Design review of a minibinder against a flavin reductase like domain-containing protein from Pseudomonadota

Target sequence: MNQEAIATKLKAAMRRMPGPVALITSTDPETGARAGLAASAVIPVSMDPPSMLVAVNRNASAHATIVRAGRYCINLLCNSQADLVALFSDPARRGARFEDARWAETDGLPYLPGALVSILCTIAHTQPFGTHDLLIGTVDDVLPGTGSDPMGWIEGDFARLMALGDLSG

Starting binder, 77 residues: MEEIVEEIKKAYLEFEKDAKIDDPGRALSKFYKVLYELLKDKSQEEIEEVKERLKELLGLDDMGDLFDFGYQGGALQ

The two are predicted to dock like this:
């Protein structure tokens, strides 16, 4: 079994799977420094307790902050927020990420009131696997955002999502 | 390998330029298309080598954020 060949096939397949787009944010408990990353590996786990899972590369600049904080916020993005994804992906602009006026703070964590929704989580379990840590968090609060047009990611591109019942024939 | 690293470096610099004067989301998507085409057949070891070379050439502390979303996060996981 050639793992390189399987990885190539999986990469191609995953481009066809639509995913969410989120900014995962946190605050260093010692320094107060804010950190975050753009992510698509975000899923709900259970409602008993209410819980989310995010997969975070251990090499991400925000990883150490999130783990030290034991807390994170999932900001599900709207279509108008692709510029923030670009900002959080660019290592040369890391220092400017939270200078944007759209950031607010709740319960010590940065969040985006203009997002679709912000979900505050406390890490209940960390499971390393491969290059990533799976961060399973219990949900402390759900803050509805003012945004209404969710952003998707498919074929390496941002996408607008439309319910099938809204298509006209 | 060095040809791939140089091509990715060029694409990244174009992304930064385009994000400043055009649509940052479109600029990012264009960059990730290049990244996917150049790296889709590479092993994880080769990808880590590319990241390290880019870090050195660009004078940056870390390349993880650049690769996390479009290559390992959204399009590839």
């Amino acid at each position: 079994m050639n793992q390189e060949a399987i990885a190539t096939k999986l990469k191609a397949a995953m481009r066809r799977m639509p995913g969410p787009v989120a900014l995962i944010t946190s605050t260093d408990p010692e320094t107060g420094a804010r950190a975050g990353l753009a992510a698509s590996a975000v899923i709900p786990v259970s409602m008993d307790p209410p819980s989310m899972l995010v997969a975070v590369n251990r090499n991400a600049s925000a990883h150490a902050t999130i783990v030290r904080a034991g807390r994170y916020c999932i900001n599900l993005l709207c279509n108008s927020q692709a510029d923030l994804v670009a900002l959080f992906s660019d290592p040369a602009r890391r220092g400017a990420r939270f200078e944007d006026a759209r950031w607010a703070e709740t319960d010590g964590l940065p969040y985006l009131p203009g997002a679709l929704v912000s979900i505050l989580c406390t890490i209940a379990h960390t499971q390393p696997f491969g290059t990533h840590d799976l961060l399973i968090g219990t949900v402390d609060d759900v803050l509805p955002g003012t945004g209404s047009d969710p952003m998707g990611w498919i074929e390496g591109d941002f996408a607008r999502l439309m319910a099938l019942g809204d298509l006209s024939g | 390998m060095e040809e791939i690293v140089e091509e990715i470096k060029k694409a990244y610099l174009e992304f930064e330029k385009d994000a400043k004067i055009d649509d940052p989301g479109r600029a990012l998507s264009k960059f990730y298309k290049v990244l996917y085409e150049l790296l889709k057949d590479k092993s994880q070891e080769e990808i880590e080598e590319v990241k390290e070379r880019l870090k050195e050439l660009l004078g940056l502390d870390d390349m993880g954020d650049l690769f996390d979303f479009g290559y390992q996060g959204g399009a590839l996981q």

The site combined a target stretch running from D83 to R97, a largely hydrophobic surface formed by V21, A38, A39, W153 and F158, and the N-terminal helix bearing T8, K11 and R15. The target's N57 to S61 segment added polar groups. Every structure and outcome here is a model's prediction, and none was tested by experiment. Each candidate was made from, and compared with, the best design so far, called the baseline. Mutations always refer to the binder.

The first candidate, G73Q/G74H, scored as a predicted loss in affinity. Both glycines lay in the binder's C-terminal loop and only grazed the target. Q73 came to rest against target W153, while H74 made just glancing contact with the target's N-terminal helix. Glycine permits backbone turns that other residues resist, so the loop may have paid more for these side chains than they returned.

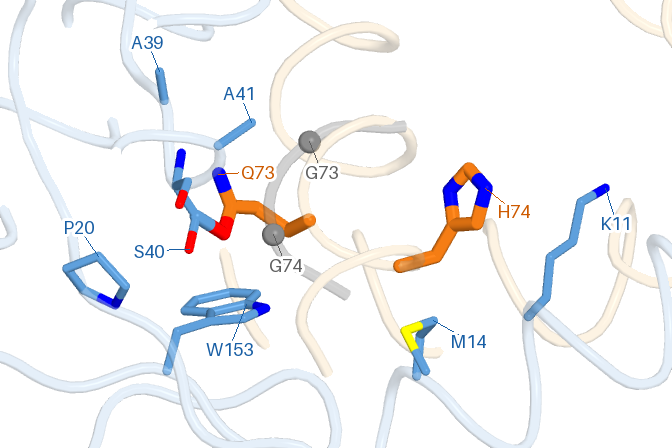
G73Q/G74H near target M14, S40 and W153, with old side chains in gray, new ones in orange and target residues in blue. The close-ups each come from a single predicted structure, whose polar contacts are dashed; the text follows the consensus of the predictions, so the two can differ.

Computationally, the binder carrying Y12I/S43H bound far less well than the baseline. In helix 1, Y12 had packed against target D90 and hydrogen-bonded to it, while the loop residue S43 had lain against target E4. The variant could not be placed reliably on the target. Isoleucine has neither tyrosine's reach nor its hydroxyl, a plausible cause, though the bulkier H43 could also have contributed.

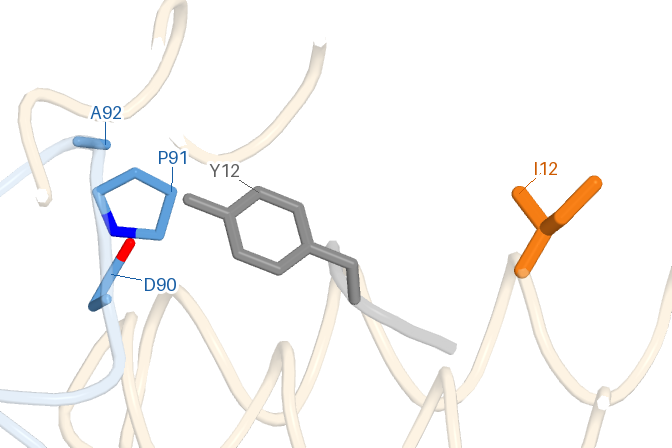
Y12I overlaid on the baseline's pose, beside target D90, P91 and A92.

With Y36V/S43T/F69I/G74S, the modelled hold on the target became much looser. F69, in helix 4, had spread across the hydrophobic surface, including target V21, A38, A39, V85, W153 and F158, whereas I69 reached only A38 and W153. In helix 2, V36 kept target R15 but lost K11. T43 still met target E4, and S74 found no stable partner. The hydrogen bonds from binder K40 to target T8 and binder Y71 to target K11 also disappeared. Shrinking the aromatic residues probably did much of the damage, with F69I the leading suspect.

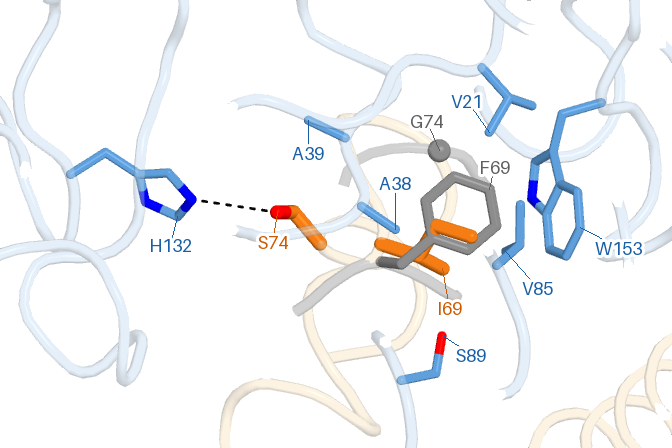
F69I and G74S with target V21, A38, A39, V85 and W153.

The L60R/L66S variant was predicted to bind less avidly than the baseline. Both leucines, one in the loop before helix 4 and one within that helix, had packed against target P91, and neither replacement did. R60 retained target A92, and S66 hydrogen-bonded to the backbone of target S89. A proline ring offers a nonpolar face, which these polar side chains presumably covered poorly.

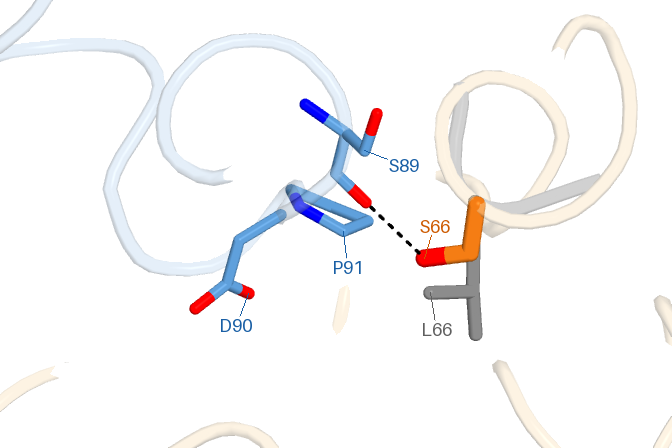
L66S beside target S89, D90 and P91.

In terms of predicted binding, Y32S/L66A made the binder superior to the baseline. S32, in helix 2, still lay against target W153. A66 preserved both the packing on target P91 and the backbone-to-backbone hydrogen bond with target S89. Elsewhere, binder Y12 gained contact with target P91 and a hydrogen bond to the A92 backbone, and binder S29 bonded to the backbone of target G156. Smaller side chains may have let the helices settle more snugly, though neither mutation was tested alone. This candidate became the baseline.

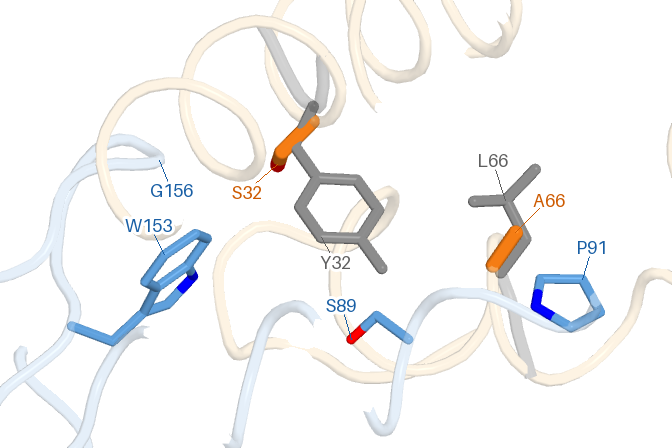
L66A and Y32S with target S89, P91, W153 and G156.

Judged against that baseline, A66L/Q77E conferred diminished binding in the model. The restored leucine made the same contacts as alanine, but binder Y12 lost its new links to target P91 and A92. At the C-terminus, E77 formed a hydrogen bond to target N57, where glutamine had only brushed the surface. The pattern supported the idea that a small residue at 66 helped helix 1 sit well, although a cost from the added charge could not be excluded.

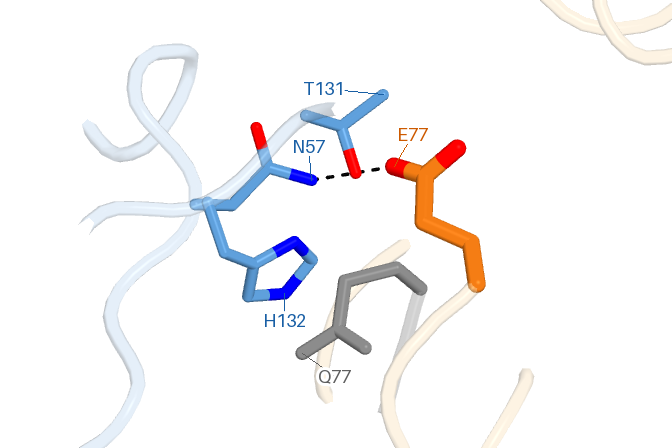
Q77E near target N57, T131 and H132.

F15H/L39R registered a large loss in computed affinity. F15, in helix 1, had packed against target A86 and D90, while L39, in helix 2, had scarcely reached target K11. No dependable pose emerged for the variant. Histidine is a smaller, more polar ring, and arginine would bring positive charge near a target lysine. Either change might also have disturbed the binder's own core.

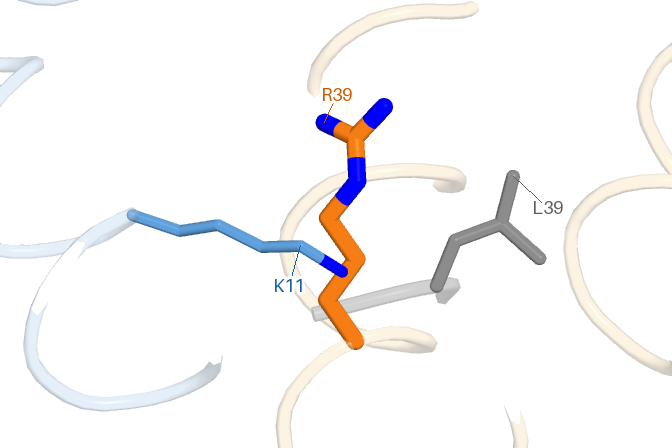
L39R overlaid on the baseline's pose, beside target K11.

In the calculations, the binder carrying E16D/K33L/D62E/G73A bound comparably to the baseline, which was retained. D16 still set a negative charge beside target D90. L33 gave up a salt bridge from helix 2 to target D157. The longer loop residue E62 kept its salt bridge to target R94 and added packing on S61 and P91, although binder D65 lost its own bridge to R94. A73 rested on target W153, where glycine had made a backbone hydrogen bond. Gains and losses may simply have cancelled.

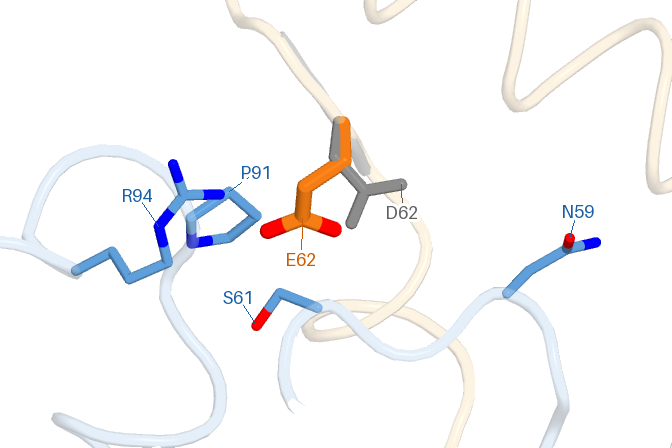
D62E with target N59, S61, P91 and R94.

The expected effect of P24V/L28M/K40V/L60F was a looser hold on the target. In helix 2, V24 added target A82 to its contact with D83, but M28 lost target V85 while keeping A86, S89 and F158. V40 preserved the backbone bond to target T8 and also engaged K11, and F60 covered target P91 and A92 as leucine had. The salt bridges from binder K33 to target D157 and binder D61 to target R94 dropped out, as did the bond from binder Y12 to target A92. The added packing apparently failed to offset these losses.

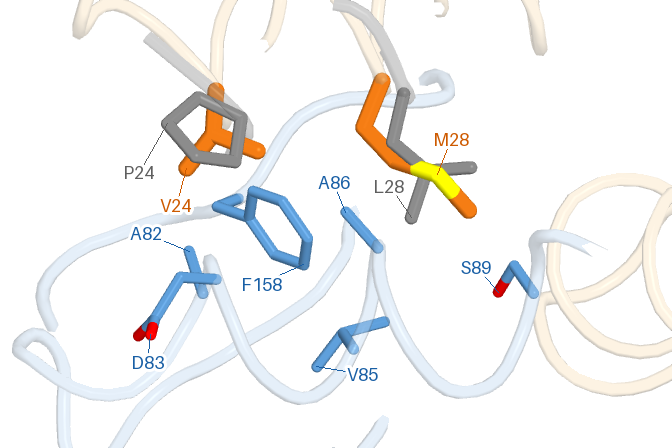
L28M and P24V with target A82, D83, V85, A86 and F158.

The L28I/Q44K variant was predicted to bind less tightly than the baseline. Like methionine, isoleucine at 28 kept target A86, S89 and F158 but missed V85. K44, in helix 3, largely withdrew from target T131, against which glutamine had packed. Binder E45 moved near the like-charged target E4, and binder Y12 again lost its bond to target A92. The recurring loss of V85 suggested that shape mattered at 28 as well as hydrophobicity.

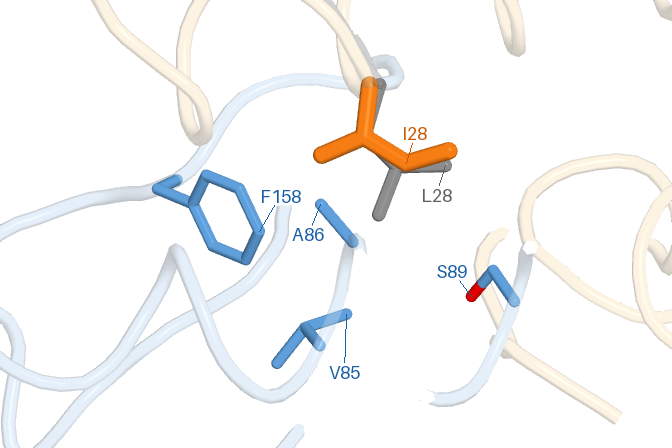
L28I against target V85, A86, S89 and F158.

In terms of computed binding, F15Y/L76Q left the design inferior to the baseline. Y15 hydrogen-bonded to the backbone of target A86 and D90, but no longer packed on A86. Q76, in the tail, only skimmed target K11 and H132, where leucine had had no lasting contact. A buried hydroxyl must shed its water, so the new bonds may not have repaid the lost nonpolar contact.

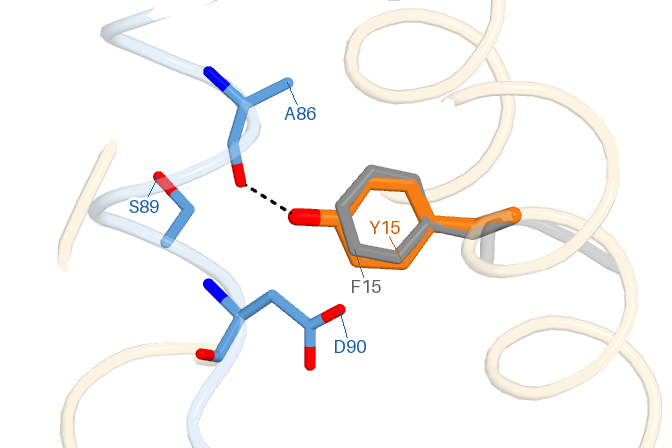
F15Y beside target A86, S89 and D90.

Relative to the baseline, K10E/E16S/G64N/Q77N conferred improved predicted binding. E16 had placed a carboxylate next to target D90, and serine replaced that repulsion with a hydrogen bond. In helix 4, N64 packed on target N59 and bonded to its backbone, where glycine had hardly made contact. Neither E10 nor N77 engaged the target steadily. Binder F15 gained target S89 and binder K20 gained target R93, while the Y12 bond to target A92 and the D61 bridge to target R94 were lost and so seemed dispensable. S16 and N64 offered the likeliest explanation, though neither was isolated. All four mutations entered the baseline.

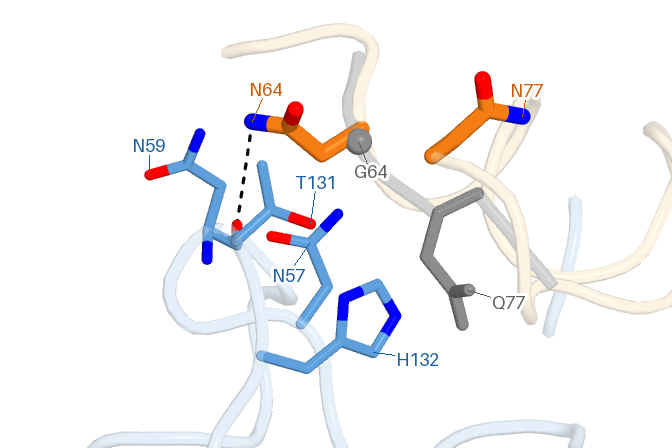
Q77N and G64N with target N57, N59, T131 and H132.

K40E/D41A came out with a steep drop in predicted affinity, and the model found no convincing placement for it. In the loop after helix 2, K40 had bonded through its backbone to target T8, and D41 had barely reached the same residue. Those contacts did not explain so large an effect, since valine at 40 had kept the bond. A change in the loop's shape or charge pattern was one possibility.

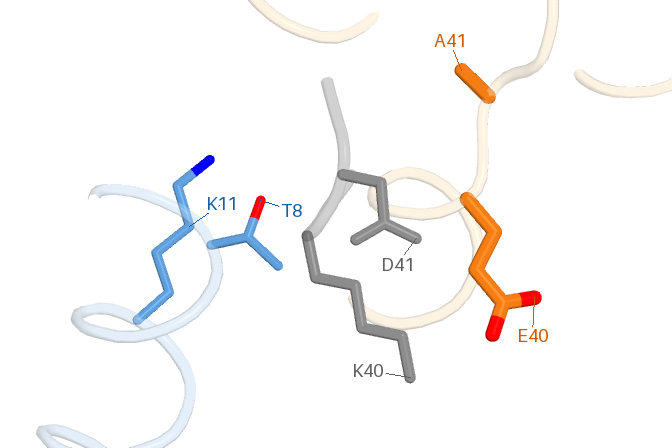
K40E/D41A overlaid on the baseline's pose, near target T8 and K11.

As modelled, the binder carrying S29G/D68N compared unfavorably with the baseline in binding. S29, in helix 2, had hydrogen-bonded to target D157 and the G156 backbone, and glycine lost both bonds. N68, in helix 4, stayed against target N57 and added a bond to N59. Binder F15 also lost target S89. Glycine tends to destabilize helices as well, making S29G the more plausible cause.

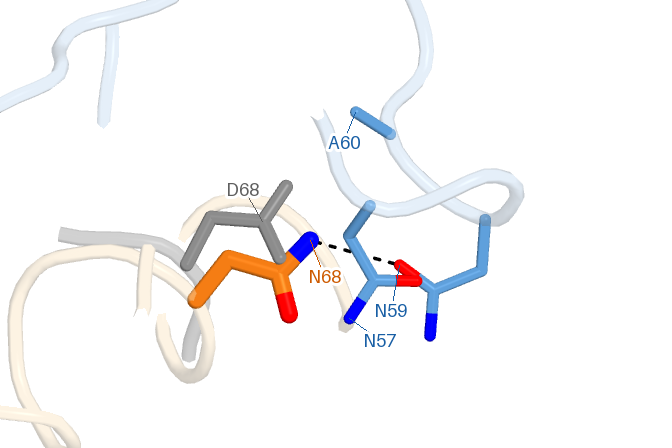
D68N with target N57, N59 and A60.

I21E/Q72Y left the computed hold neither tighter nor looser, and it was not carried forward. Position 21, in helix 1, had no regular target contact as either residue. In the C-terminal loop, Y72 packed on target M14, which glutamine had only grazed. Aromatic rings generally pair well with methionine, but this contact brought no evident net benefit.

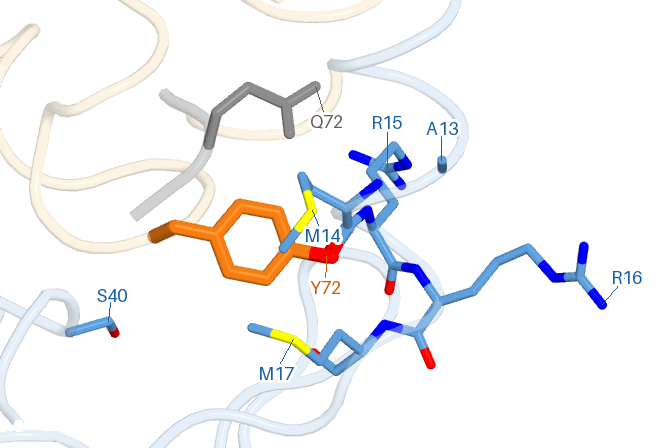
Q72Y near target M14, R15 and S40, with the old binder overlaid on the new pose.

The A19I/D62S/Y71K/N77G variant was expected to bind far less avidly than the baseline. In helix 1, I19 gained packing on target A86 and R93, but S62 forfeited the salt bridge to target R94. The loop residue Y71 had packed on target K11 and hydrogen-bonded to it, whereas K71, sharing its charge, left it and just brushed target W153. G77 remained unengaged, and binder A66 lost its backbone bond to target S89. Losing anchors on both sides of helix 4 probably outweighed the extra packing.

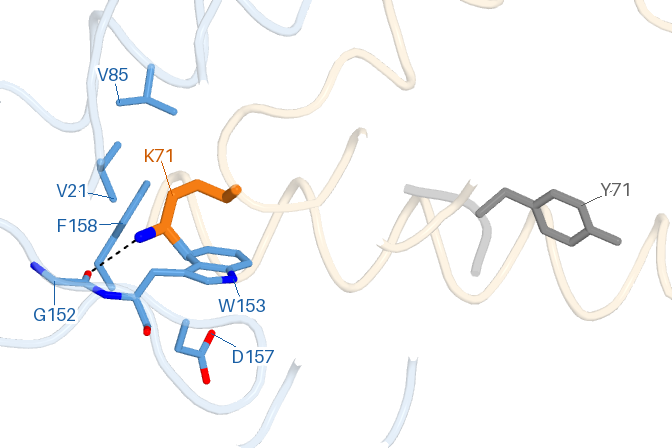
Y71K with target V21, V85, W153 and F158, with the old binder overlaid on the new pose.

For predicted binding, K20E/L28V/Y36F/N77F put the binder on par with the baseline, which stayed in place. E20, in helix 1, formed a salt bridge with target R93. V28 kept target V85, A86 and F158 and added W153, so a branched side chain could apparently fit here, and it retained the V85 contact that isoleucine and methionine had lost. F36 held target K11 and R15 and added A12, suggesting that the tyrosine hydroxyl was unnecessary. F77 only skimmed target N57.

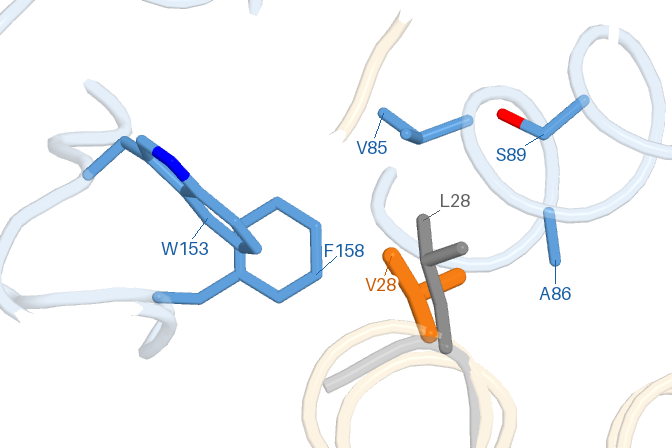
L28V against target V85, A86, W153 and F158.

Set against the baseline, I8V/D68N conferred no appreciable change in modelled binding and was not kept. Position 8, in helix 1, stayed clear of the target, and N68 only lightly touched target N57 and A60. Binder S29 lost its bond to target G156, while it and binder K33 gained packing on target D157. The apparent tolerance of D68N here pointed further toward S29G as the source of the earlier loss.

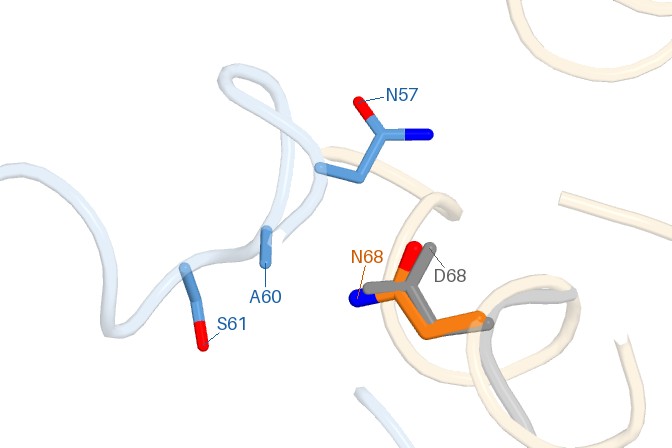
D68N near target N57, A60 and S61.

The best design overall carried K10E/E16S/Y32S/G64N/L66A/Q77N. It was predicted to bind better than the starting binder, with a confidently modelled interface.

Final sequence: MEEIVEEIKEAYLEFSKDAKIDDPGRALSKFSKVLYELLKDKSQEEIEEVKERLKELLGLDDMNDAFDFGYQGGALN

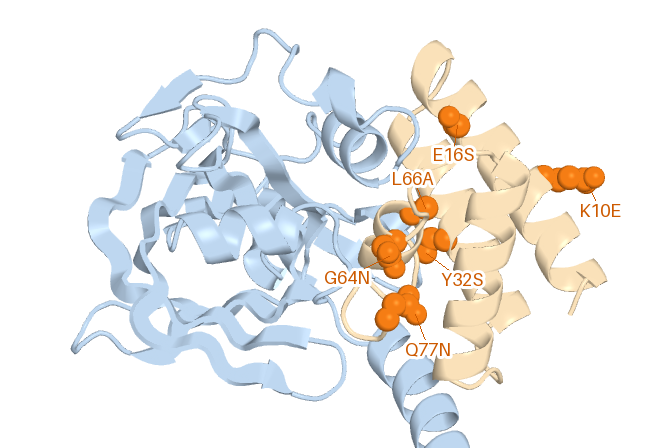
The final complex, with the target in pale blue, the binder in pale orange and side chains that differ from the start as orange spheres.

Although mutations always came in groups, the predictions favored a consistent set of features. Nonpolar anchors appeared to carry the interface: binder F69 on the surface around target V21, A38 and W153, F15 on target A86, and leucine or valine at 28 reaching target V85 and F158. Target D90 was best met by neutral hydrogen-bond donors, Y12 and S16. The models also favored acids at 62 and 65 facing target R94 and R97, serine at 29 for target D157, asparagine at 64 for target N59, and aromatic rings at 36 and 71 against target K11. Small residues at 32 and 66 did well together, with A66 keeping both the backbone bond to target S89 and nonpolar cover for P91.

The predictions argued against shrinking the aromatic anchors, putting polar side chains at 15, 60 or 66, loading both glycines at 73 and 74 with bulk, or altering the K40 and D41 pair. Extra contacts at the edges did little in the models, and the designs that came out ahead relieved likely crowding or charge repulsion while leaving the anchors in place.